The starting design was an antibody Fv directed at a DUF1292 domain-containing protein from the Terrabacteria group. All structures and binding effects described here were computed, not observed.

Target sequence: MSLKTNTIISLENNEKYVVLNETMYGGVKYFLVMGVDENKDIIPTNVAIVEEIIDGKDTYVDRVKDPELIIILTRILKSQI

Starting design: VH: QVQLQESGPGLVKPSETLSLTCTVSGFSLTDYNLHWVRQAPGKGLEWLGVIRKSGKTYYNTPFTSRLTISVDTSKNQFSLKLSSVTAADTAVYYCARAENTAMDHWGQGTLVTVSS VL: EIVLTQSPDFQSVTPKEKVTITCRASQSVSIGVHWYQQKPDQSPKLLIKHADELVSGIPSRFSGSGSGTDFTLTINSLEAEDAATYYCQQTQYLPRTFGQGTKLEIK

Computed backbone of the complex, before any changes:
Amino acid sequence: MSLKTNTIISLENNEKYVVLNETMYGGVKYFLVMGVDENKDIIPTNVAIVEEIIDGKDTYVDRVKDPELIIILTRILKSQI
Amino acid sequence: QVQLQESGPGLVKPSETLSLTCTVSGFSLTDYNLHWVRQAPGKGLEWLGVIRKSGKTYYNTPFTSRLTISVDTSKNQFSLKLSSVTAADTAVYYCARAENTAMDHWGQGTLVTVSS
Amino acid sequence: EIVLTQSPDFQSVTPKEKVTITCRASQSVSIGVHWYQQKPDQSPKLLIKHADELVSGIPSRFSGSGSGTDFTLTINSLEAEDAATYYCQQTQYLPRTFGQGTKLEIK
């Protein structure tokens, strides 16, 4: 199941993020997400990238933590206007 | 020092399974994506597939029914099995590693000939 | 499948000259293109990753540029040891694909 722009997701420790954009890289889908506070207001300095993981019928996301991959994906996502 | 080395039989009969092993040193298999690429004599490079550090595998479309890539971390090895080979599978086979998608270290390659 | 078309297929060049090799993708691949050098009877060697990132240990006479569908590998002052076949590869989408190769020879 593909995430839509403006969807709110939860990551580890129940932190909330909004989906801003997506890209393919190495045949894997990634999403650009931005943190939101308890009132669902965006936190512009809290940006992350998540990987879409498909396991049979289940689809979930996991935070990209590799610094080099984050740099690469940021270049790709910035090129999408 | 990073090293990858392919090993396996150089001659395989048609319809049998081609089995190759890549032995590595100088890095941990769990930190890299691990690839197989082949090159038919006088031809260009053909990507076969990858096993990612997560353990998930992706294969080139013509090979999805015939190709298996696996890893054995206790032996510092990863392997290729290609079933039901024909003369079209004659090639030099390379193993390689990538931090992400760019293959920064390659084995020396091993020629596999499929012949009766 | 994304087809990468390299140009030229073959070029005979004089040392010290600038060489340009192009790679055109059948659809956009963003910056997901890498360049490899392969000398006779050797394994490929990574030169450039993600269109324009020079790999550590590769001479600075090599450079890459492009994004989307059009990519270029440049050798600014050709050395004799640069005689080889050069391949571009896209890794944005599956299956990962290579260009057909460009062979450089020294006059």
């Amino acid at each position: 199941m593909s995430l839509k722009t403006n969807t709110i997701i939860s990551l580890e420790n129940n932190e909330k993020y909004v989906v801003l954009n997506e890209t393919m890289y190495g045949g894997v889908k990634y999403f650009l997400v931005m943190g939101v506070d308890e009132n669902k207001d965006i936190i512009p300095t809290n940006v992350a990238i998540v990987e879409e993981i498909i396991d049979g019928k289940d689809t979930y996301v996991d935070r990209v933590k590799d610094p080099e991959l984050i740099i690469i994906l940021t270049r790709i996502l910035k090129s999408q206007i | 020092q990073v090293q990858l080395q392919e090993s396996g039989p150089g001659l395989v009969k048609p319809s049998e399974t081609l089995s190759l092993t890549c032995t590595v040193s100088g890095f941990s298999l769990t930190d890299y994506n691990l690839h197989w690429v082949r090159q038919a004599p006088g031809k260009g490079l053909e990507w076969l597939g990858v096993i990612r550090k997560s353990g998930k595998t992706y294969y080139n479309t013509p090979f999805t029914s015939r190709l298996t890539i696996s890893v054995d971390t206790s032996k510092n090895q990863f392997s290729l099995k290609l079933s039901s080979v024909t003369a079209a599978d004659t090639a030099v086979y390379y193993c390689a590693r990538a931090e992400n998608t760019a293959m920064d270290h390659w084995g020396q390659g091993t020629l596999v000939t499929v012949s009766s | 499948e994304i087809v990468l078309t390299q140009s030229p297929d073959f070029q005979s060049v004089t040392p010290k000259e600038k060489v340009t090799i192009t790679c055109r993708a059948s659809q956009s691949v963003s910056i997901g293109v890498h360049w490899y050098q392969q000398k006779p009877d050797q394994s490929p060697k990574l030169l450039i990753k993600h269109a324009d990132e020079l790999v550590s240990g590769i001479p600075s006479r090599f450079s890459g540029s492009g994004s989307g569908t059009d990519f270029t590998l440049t050798i600014n002052s050709l050395e004799a040891e640069d005689a080889a076949t050069y391949y571009c590869q896209q890794t944005q989408y599956l299956p990962r694909t290579f260009g057909q190769g460009t062979k450089l020879e020294i006059k």

Binder residues are labelled HC (heavy chain) or LC (light chain) and numbered sequentially along each chain, rather than by an antibody scheme. Unlabelled residues belong to the target.

HC Asn100, HC Thr101 and LC His50 surrounded Tyr25, while CDR-L3 made backbone hydrogen bonds to the Gly26–Gly27 loop. On a target helix, LC Ile31 lay against Arg75 and Ile76, and LC Asp52 and LC Glu53 formed salt bridges with Arg75. CDR-H2 reached Glu51 and Ile54. Each variant was made from, and compared with, the best design so far, termed the incumbent.

## Variant 1

LC p.Ile31Trp with LC p.His50Val merited attention because it was predicted to impair binding severely. LC Ile31 had rested on Arg75 and Ile76, and LC His50 had hydrogen-bonded to Tyr25 while touching Ile72. The variant could not be placed reliably, so its contacts were unknown. Valine cannot form that side-chain hydrogen bond, and tryptophan may have crowded the helix, but the effects were inseparable. Neither change was kept.

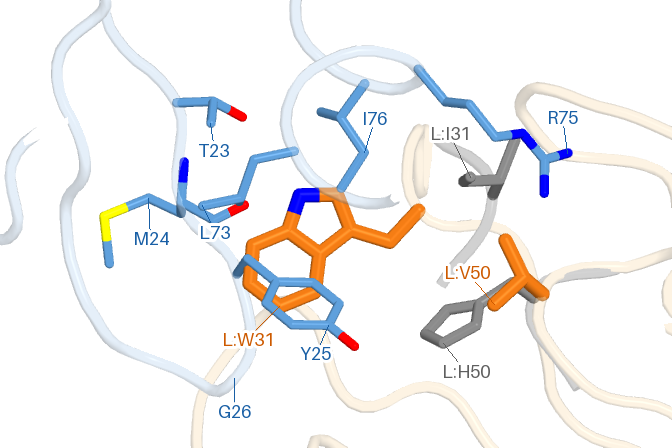
LC p.Ile31Trp and LC p.His50Val laid onto the earlier pose near Tyr25, Arg75 and Ile76, with old side chains gray, new ones orange and target residues blue. In every panel, a dashed line is a polar contact in that particular model; the discussion ignores those that don't recur across predictions.

## Variant 2

For LC p.Gln92Met, the computed verdict was beneficial. Glutamine in CDR-L3 had contacted Met24 and hydrogen-bonded to its backbone. Methionine instead lay against Tyr25 and Ile76, preserving the main-chain bonds to Gly26 and Gly27, and HC Glu99 gained contact with Glu68. A flexible, nonpolar side chain plausibly suited these hydrophobic neighbours better than an amide. This variant became the incumbent.

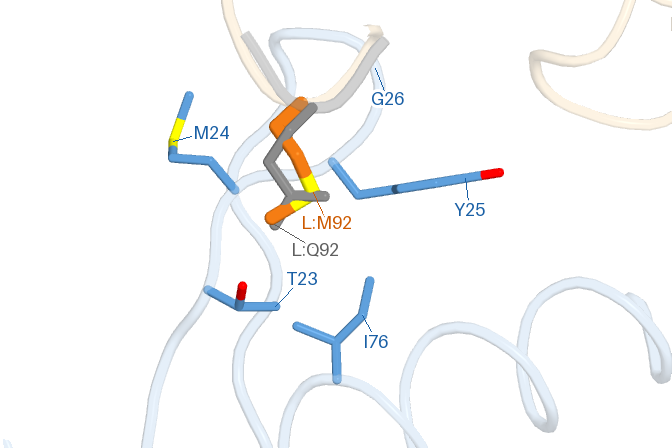
LC p.Gln92Met with Met24, Tyr25, Gly26 and Ile76.

## Variant 3

LC p.Ile31Trp with LC p.Met92Tyr was expected to give a far poorer binder than the incumbent. Both original residues had touched Ile76, and no dependable binding geometry emerged for their replacements. Two large rings may not have fitted there. Tryptophan at LC 31 was shared with variant 1, making it a suspect, although it was never tested alone. The incumbent stood.

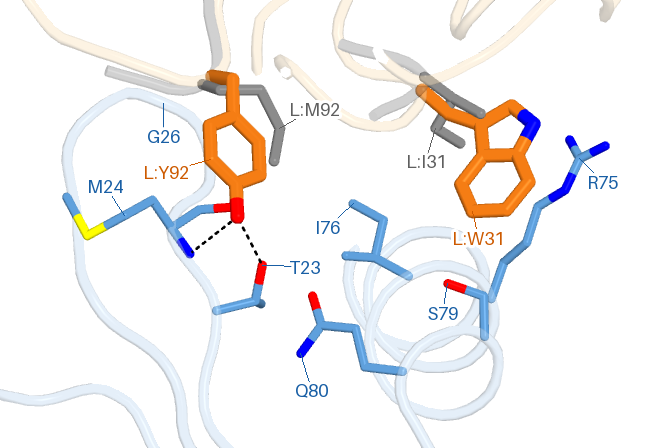
LC p.Met92Tyr and LC p.Ile31Trp with Met24, Gly26, Arg75 and Ile76.

## Variant 4

Put simply, HC p.Leu34Asn with HC p.Asn100Leu tightened predicted binding. HC 34 had no persistent target contact before or after. In CDR-H3, HC Leu100 retained asparagine's contacts with Tyr25, Leu69 and Ile72 and added Glu68. Matching a largely hydrophobic patch with leucine was the likelier explanation, though an indirect contribution from HC Asn34 could not be excluded. Both changes were carried forward.

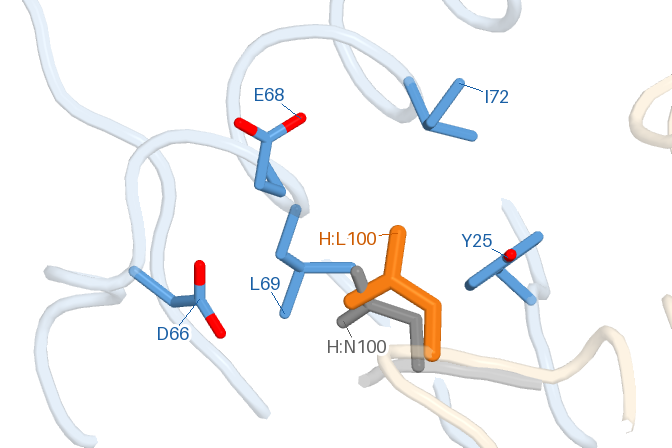
HC p.Asn100Leu with Tyr25, Glu68, Leu69 and Ile72.

## Variant 5

According to the prediction, LC p.Tyr93Gly made the binder worse at holding the target. Tyrosine had covered Met24, whereas glycine only grazed Gly27, and neighbouring LC Leu94 lost its own contact with Gly27. Removing the side chain probably sacrificed nonpolar packing and may also have loosened CDR-L3. Tyrosine was retained.

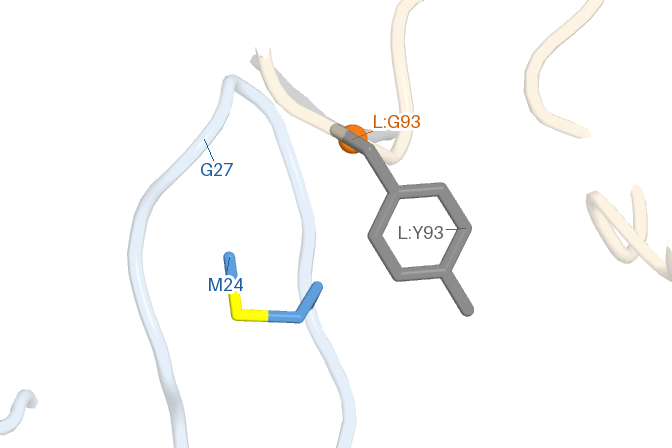
LC p.Tyr93Gly with Met24 and Gly27.

## Variant 6

With HC p.Leu100Phe and LC p.Tyr93Gln, the modelled complex seemed more loosely bound. Phenylalanine kept leucine's partners and reached Asp66, but the incumbent's salt bridge between HC Lys53 and Asp66 disappeared. Glutamine only brushed Met24 and Gly27. Either loss might have outweighed a new hydrogen bond from LC Ser30 to Ser79. The pair was discarded.

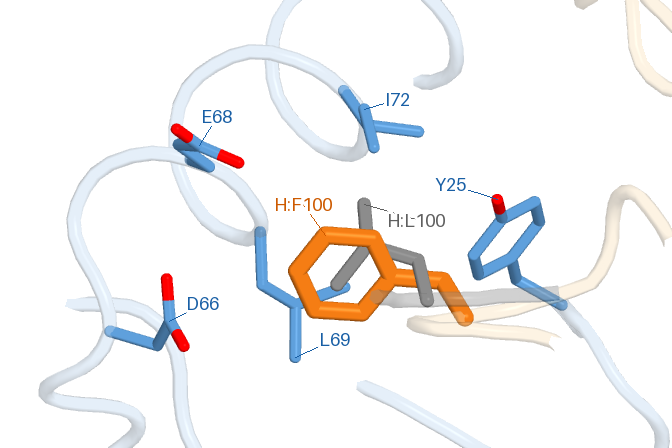
HC p.Leu100Phe with Tyr25, Asp66, Glu68, Leu69 and Ile72.

## Variant 7

HC p.Glu99Arg merited attention because it left predicted binding essentially unmoved. Glutamate had sat beside the similarly charged Glu68, whereas arginine formed salt bridges with Asp66 and Glu68. Elsewhere, HC Tyr58 lost contact with Val28. The improved charge pairing brought no evident benefit, perhaps because salt bridges often barely repay the cost of displacing water from charged groups. The change was not adopted.

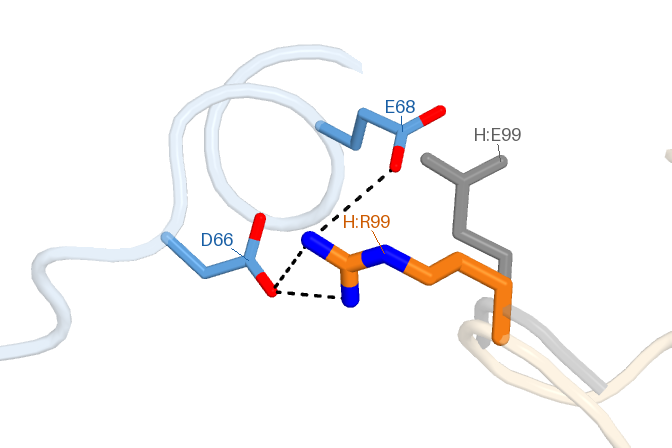
HC p.Glu99Arg with Asp66 and Glu68.

## Variant 8

The prediction for LC p.Asp52Arg returned a verdict of detrimental. Aspartate in CDR-L2 had formed a salt bridge with Arg75, and arginine instead placed a positive charge beside it. The contact between HC Tyr58 and Val28 also lapsed, but it had done so without apparent penalty in variant 7, so the switch from attraction to repulsion was the more probable cause. Aspartate stayed.

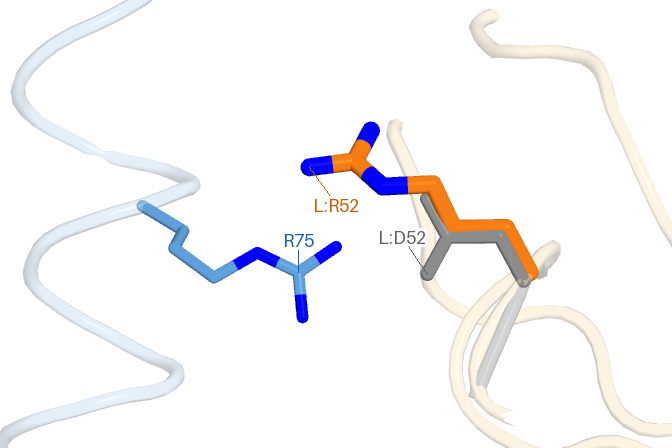
LC p.Asp52Arg with Arg75.

## Variant 9

LC p.Ile31Val with LC p.Leu94Tyr gave a binder computed to be on par with the incumbent. Valine preserved the packing against Arg75 and Ile76, suggesting that a smaller branched residue sufficed. Tyrosine kept the Gly27 contact and hydrogen-bonded to the Gly26 backbone, and LC His50 gained a backbone hydrogen bond with Arg75. These gains were possibly offset in CDR-H2, which lost its salt bridges to Glu51 and Asp66 and its contact with Val28. Neither change was retained.

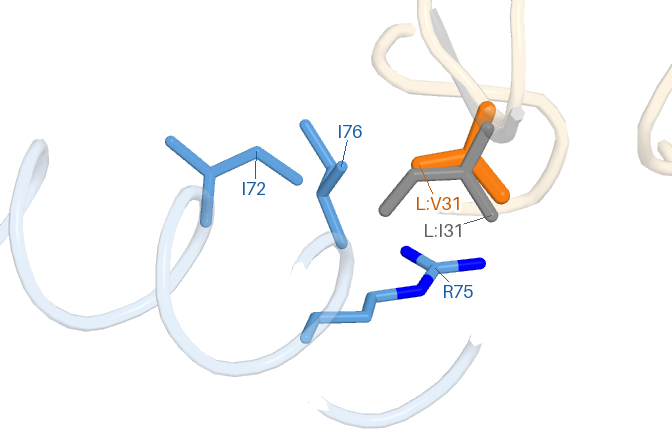
LC p.Ile31Val with Ile72, Arg75 and Ile76.

## Variant 10

In short, HC p.Arg52Pro with HC p.Leu100Asn weakened predicted binding. Proline abolished the salt bridge to Glu51 and made no lasting contact of its own. Returning to asparagine kept Tyr25 and Ile72 but gave up Glu68 and Leu69. This agreed with variant 4, although the missing charge or proline's backbone constraint could equally have contributed. The incumbent was unchanged.

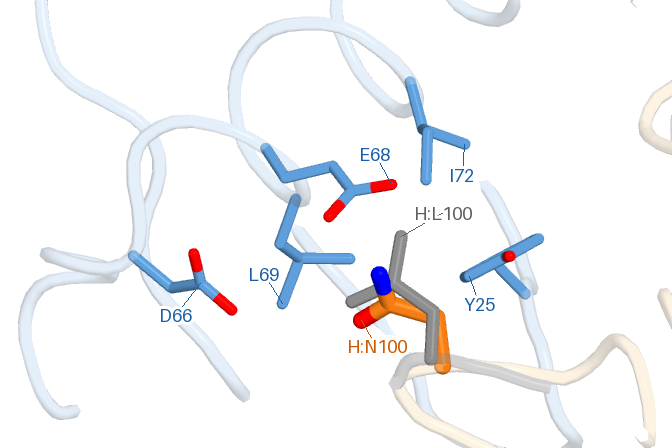
HC p.Leu100Asn with Tyr25, Glu68, Leu69 and Ile72.

## Variant 11

As modelled, LC p.Gly32Ala with LC p.Arg96Phe made the binder better at holding the target. Glycine had made no stable contact, whereas alanine's methyl group reached Tyr25. Phenylalanine stayed against Gly26 without arginine's hydrogen bond to that backbone. LC Met92 left Tyr25 and Ile76, and HC Tyr58 left Val28. Nonpolar packing around Tyr25 and Gly26 may have more than compensated, though neither change could be credited alone. Both entered the incumbent.

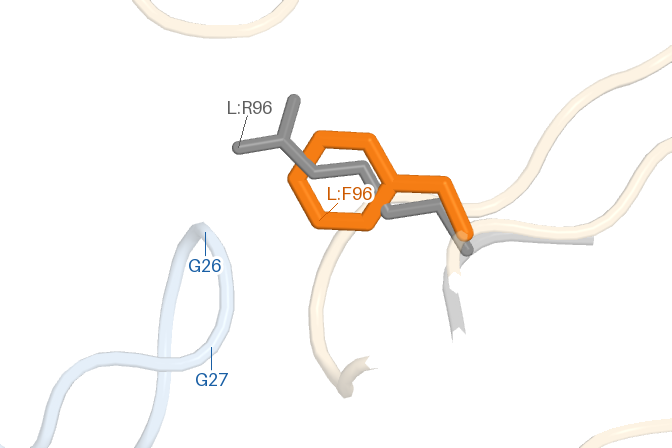
LC p.Arg96Phe with Gly26 and Gly27.

## Variant 12

With LC p.Thr91Trp and LC p.Phe96His, the predicted complex seemed far more loosely bound. Tryptophan kept the main-chain bond to Gly26 and also pressed against that residue, but histidine lost phenylalanine's contact there, and HC Leu100 parted from Ile72. The bulky indole may have disturbed the seating of the target loop, or the more polar histidine may have supported it poorly. Both changes were rejected.

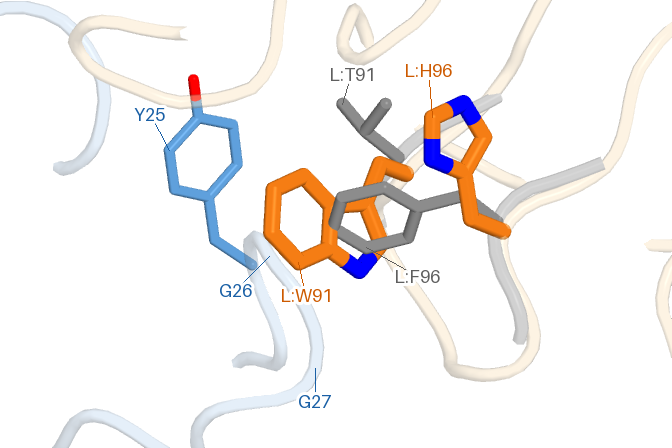
LC p.Thr91Trp and LC p.Phe96His with Tyr25, Gly26 and Gly27.

## Variant 13

HC p.Tyr58Asn with LC p.Thr91Val was of interest because it made little difference to computed binding. Neither residue at HC 58 engaged the target consistently. Valine, similar in shape to threonine, preserved the backbone bond to Gly26, suggesting that the hydroxyl was dispensable. HC Leu100 lost Tyr25 and Ile72, and the contacts did not explain why this was tolerated. The pair was not carried forward.

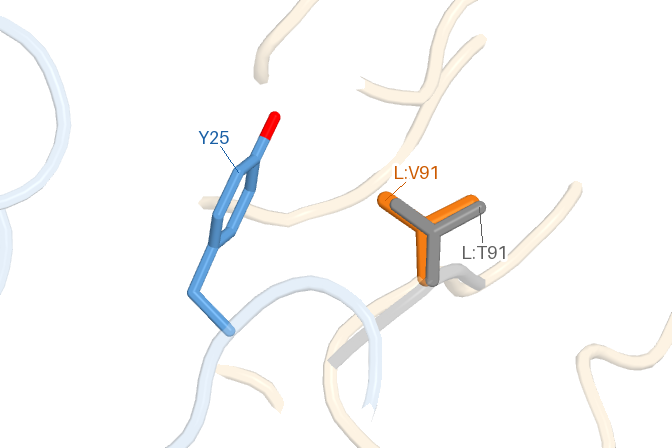
LC p.Thr91Val with Tyr25.

## Variant 14

For HC p.Lys56Ser with HC p.Glu99Lys, the predicted effect was inconsequential. Serine lost the hydrogen bond to the Ile54 backbone. Lysine at HC 99 removed the like-charge pairing with Glu68 but scarcely reached that residue. The effects may have cancelled or both been small; as in variant 7, a positive charge here showed no clear advantage. The incumbent remained.

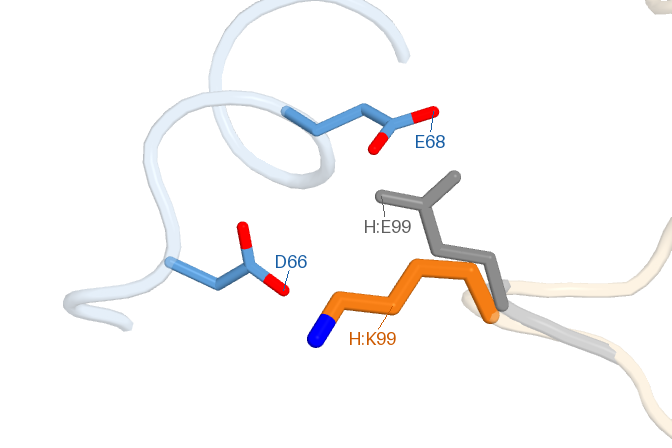
HC p.Glu99Lys with Asp66 and Glu68.

## Variant 15

HC p.Leu100His with LC p.Tyr93Leu was expected to bind about as well as the incumbent. Histidine retained Tyr25, Leu69 and Ile72 but not Glu68, and leucine took over tyrosine's packing against Met24. LC Ser30 gained a hydrogen bond to Ser79, and LC His50 a backbone bond with Arg75. Keeping both hydrophobic patches covered may have accounted for the tolerance. Neither change was adopted.

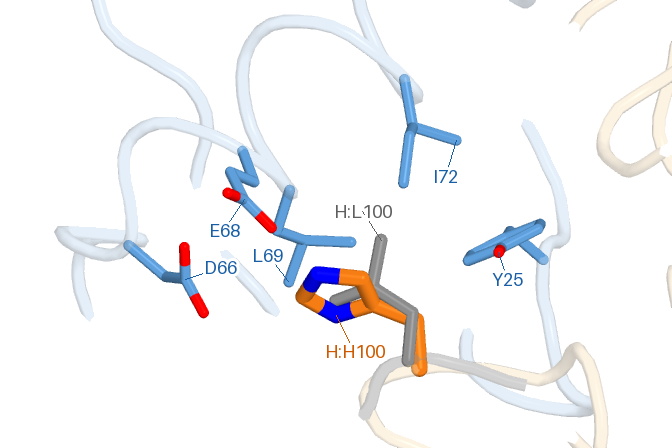
HC p.Leu100His with Tyr25, Glu68, Leu69 and Ile72.

## Final design

Variant 11 was the best overall, with predicted binding far better than that of the start. It carried HC p.Leu34Asn, HC p.Asn100Leu, LC p.Gly32Ala, LC p.Gln92Met and LC p.Arg96Phe, and its interface was modelled with confidence.

Final sequence: VH: QVQLQESGPGLVKPSETLSLTCTVSGFSLTDYNNHWVRQAPGKGLEWLGVIRKSGKTYYNTPFTSRLTISVDTSKNQFSLKLSSVTAADTAVYYCARAELTAMDHWGQGTLVTVSS VL: EIVLTQSPDFQSVTPKEKVTITCRASQSVSIAVHWYQQKPDQSPKLLIKHADELVSGIPSRFSGSGSGTDFTLTINSLEAEDAATYYCQQTMYLPFTFGQGTKLEIK

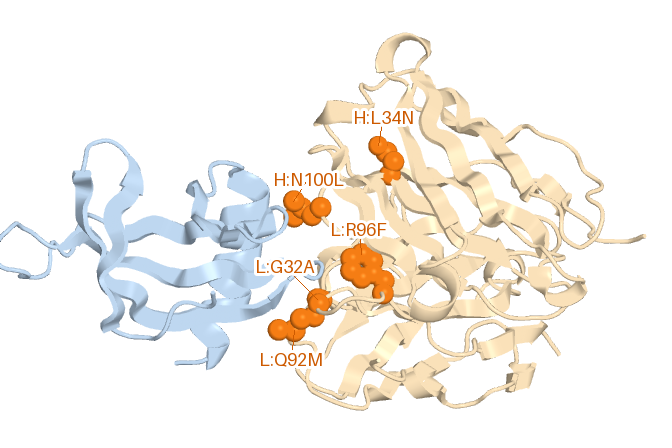
The final complex, with the target pale blue, the binder pale orange and side chains differing from the start as orange spheres.

## What the target wants from a binder

The predictions favored close, largely nonpolar packing around Tyr25 and the adjoining helix. This meant leucine at HC 100 against Tyr25, Leu69 and Ile72 (histidine was tolerated in a paired change), alanine at LC 32, and isoleucine or valine at LC 31. HC Thr101 and LC His50 supplied hydrogen bonds to Tyr25.

At the Gly26–Gly27 loop, the favored arrangement combined backbone bonds from LC 91 and LC 92 with a compact side chain at LC 91, methionine at LC 92 and phenylalanine at LC 96. Tyrosine or leucine at LC 93 covered Met24. Charge mattered most clearly at Arg75, which was paired with acidic LC 52 and LC 53, whereas a positive residue at HC 99 brought no predicted gain.

The predictions argued directly against arginine at LC 52 and glycine at LC 93. They most strongly disfavored variants with tryptophan at LC 31 or LC 91, although each of those also carried a second change.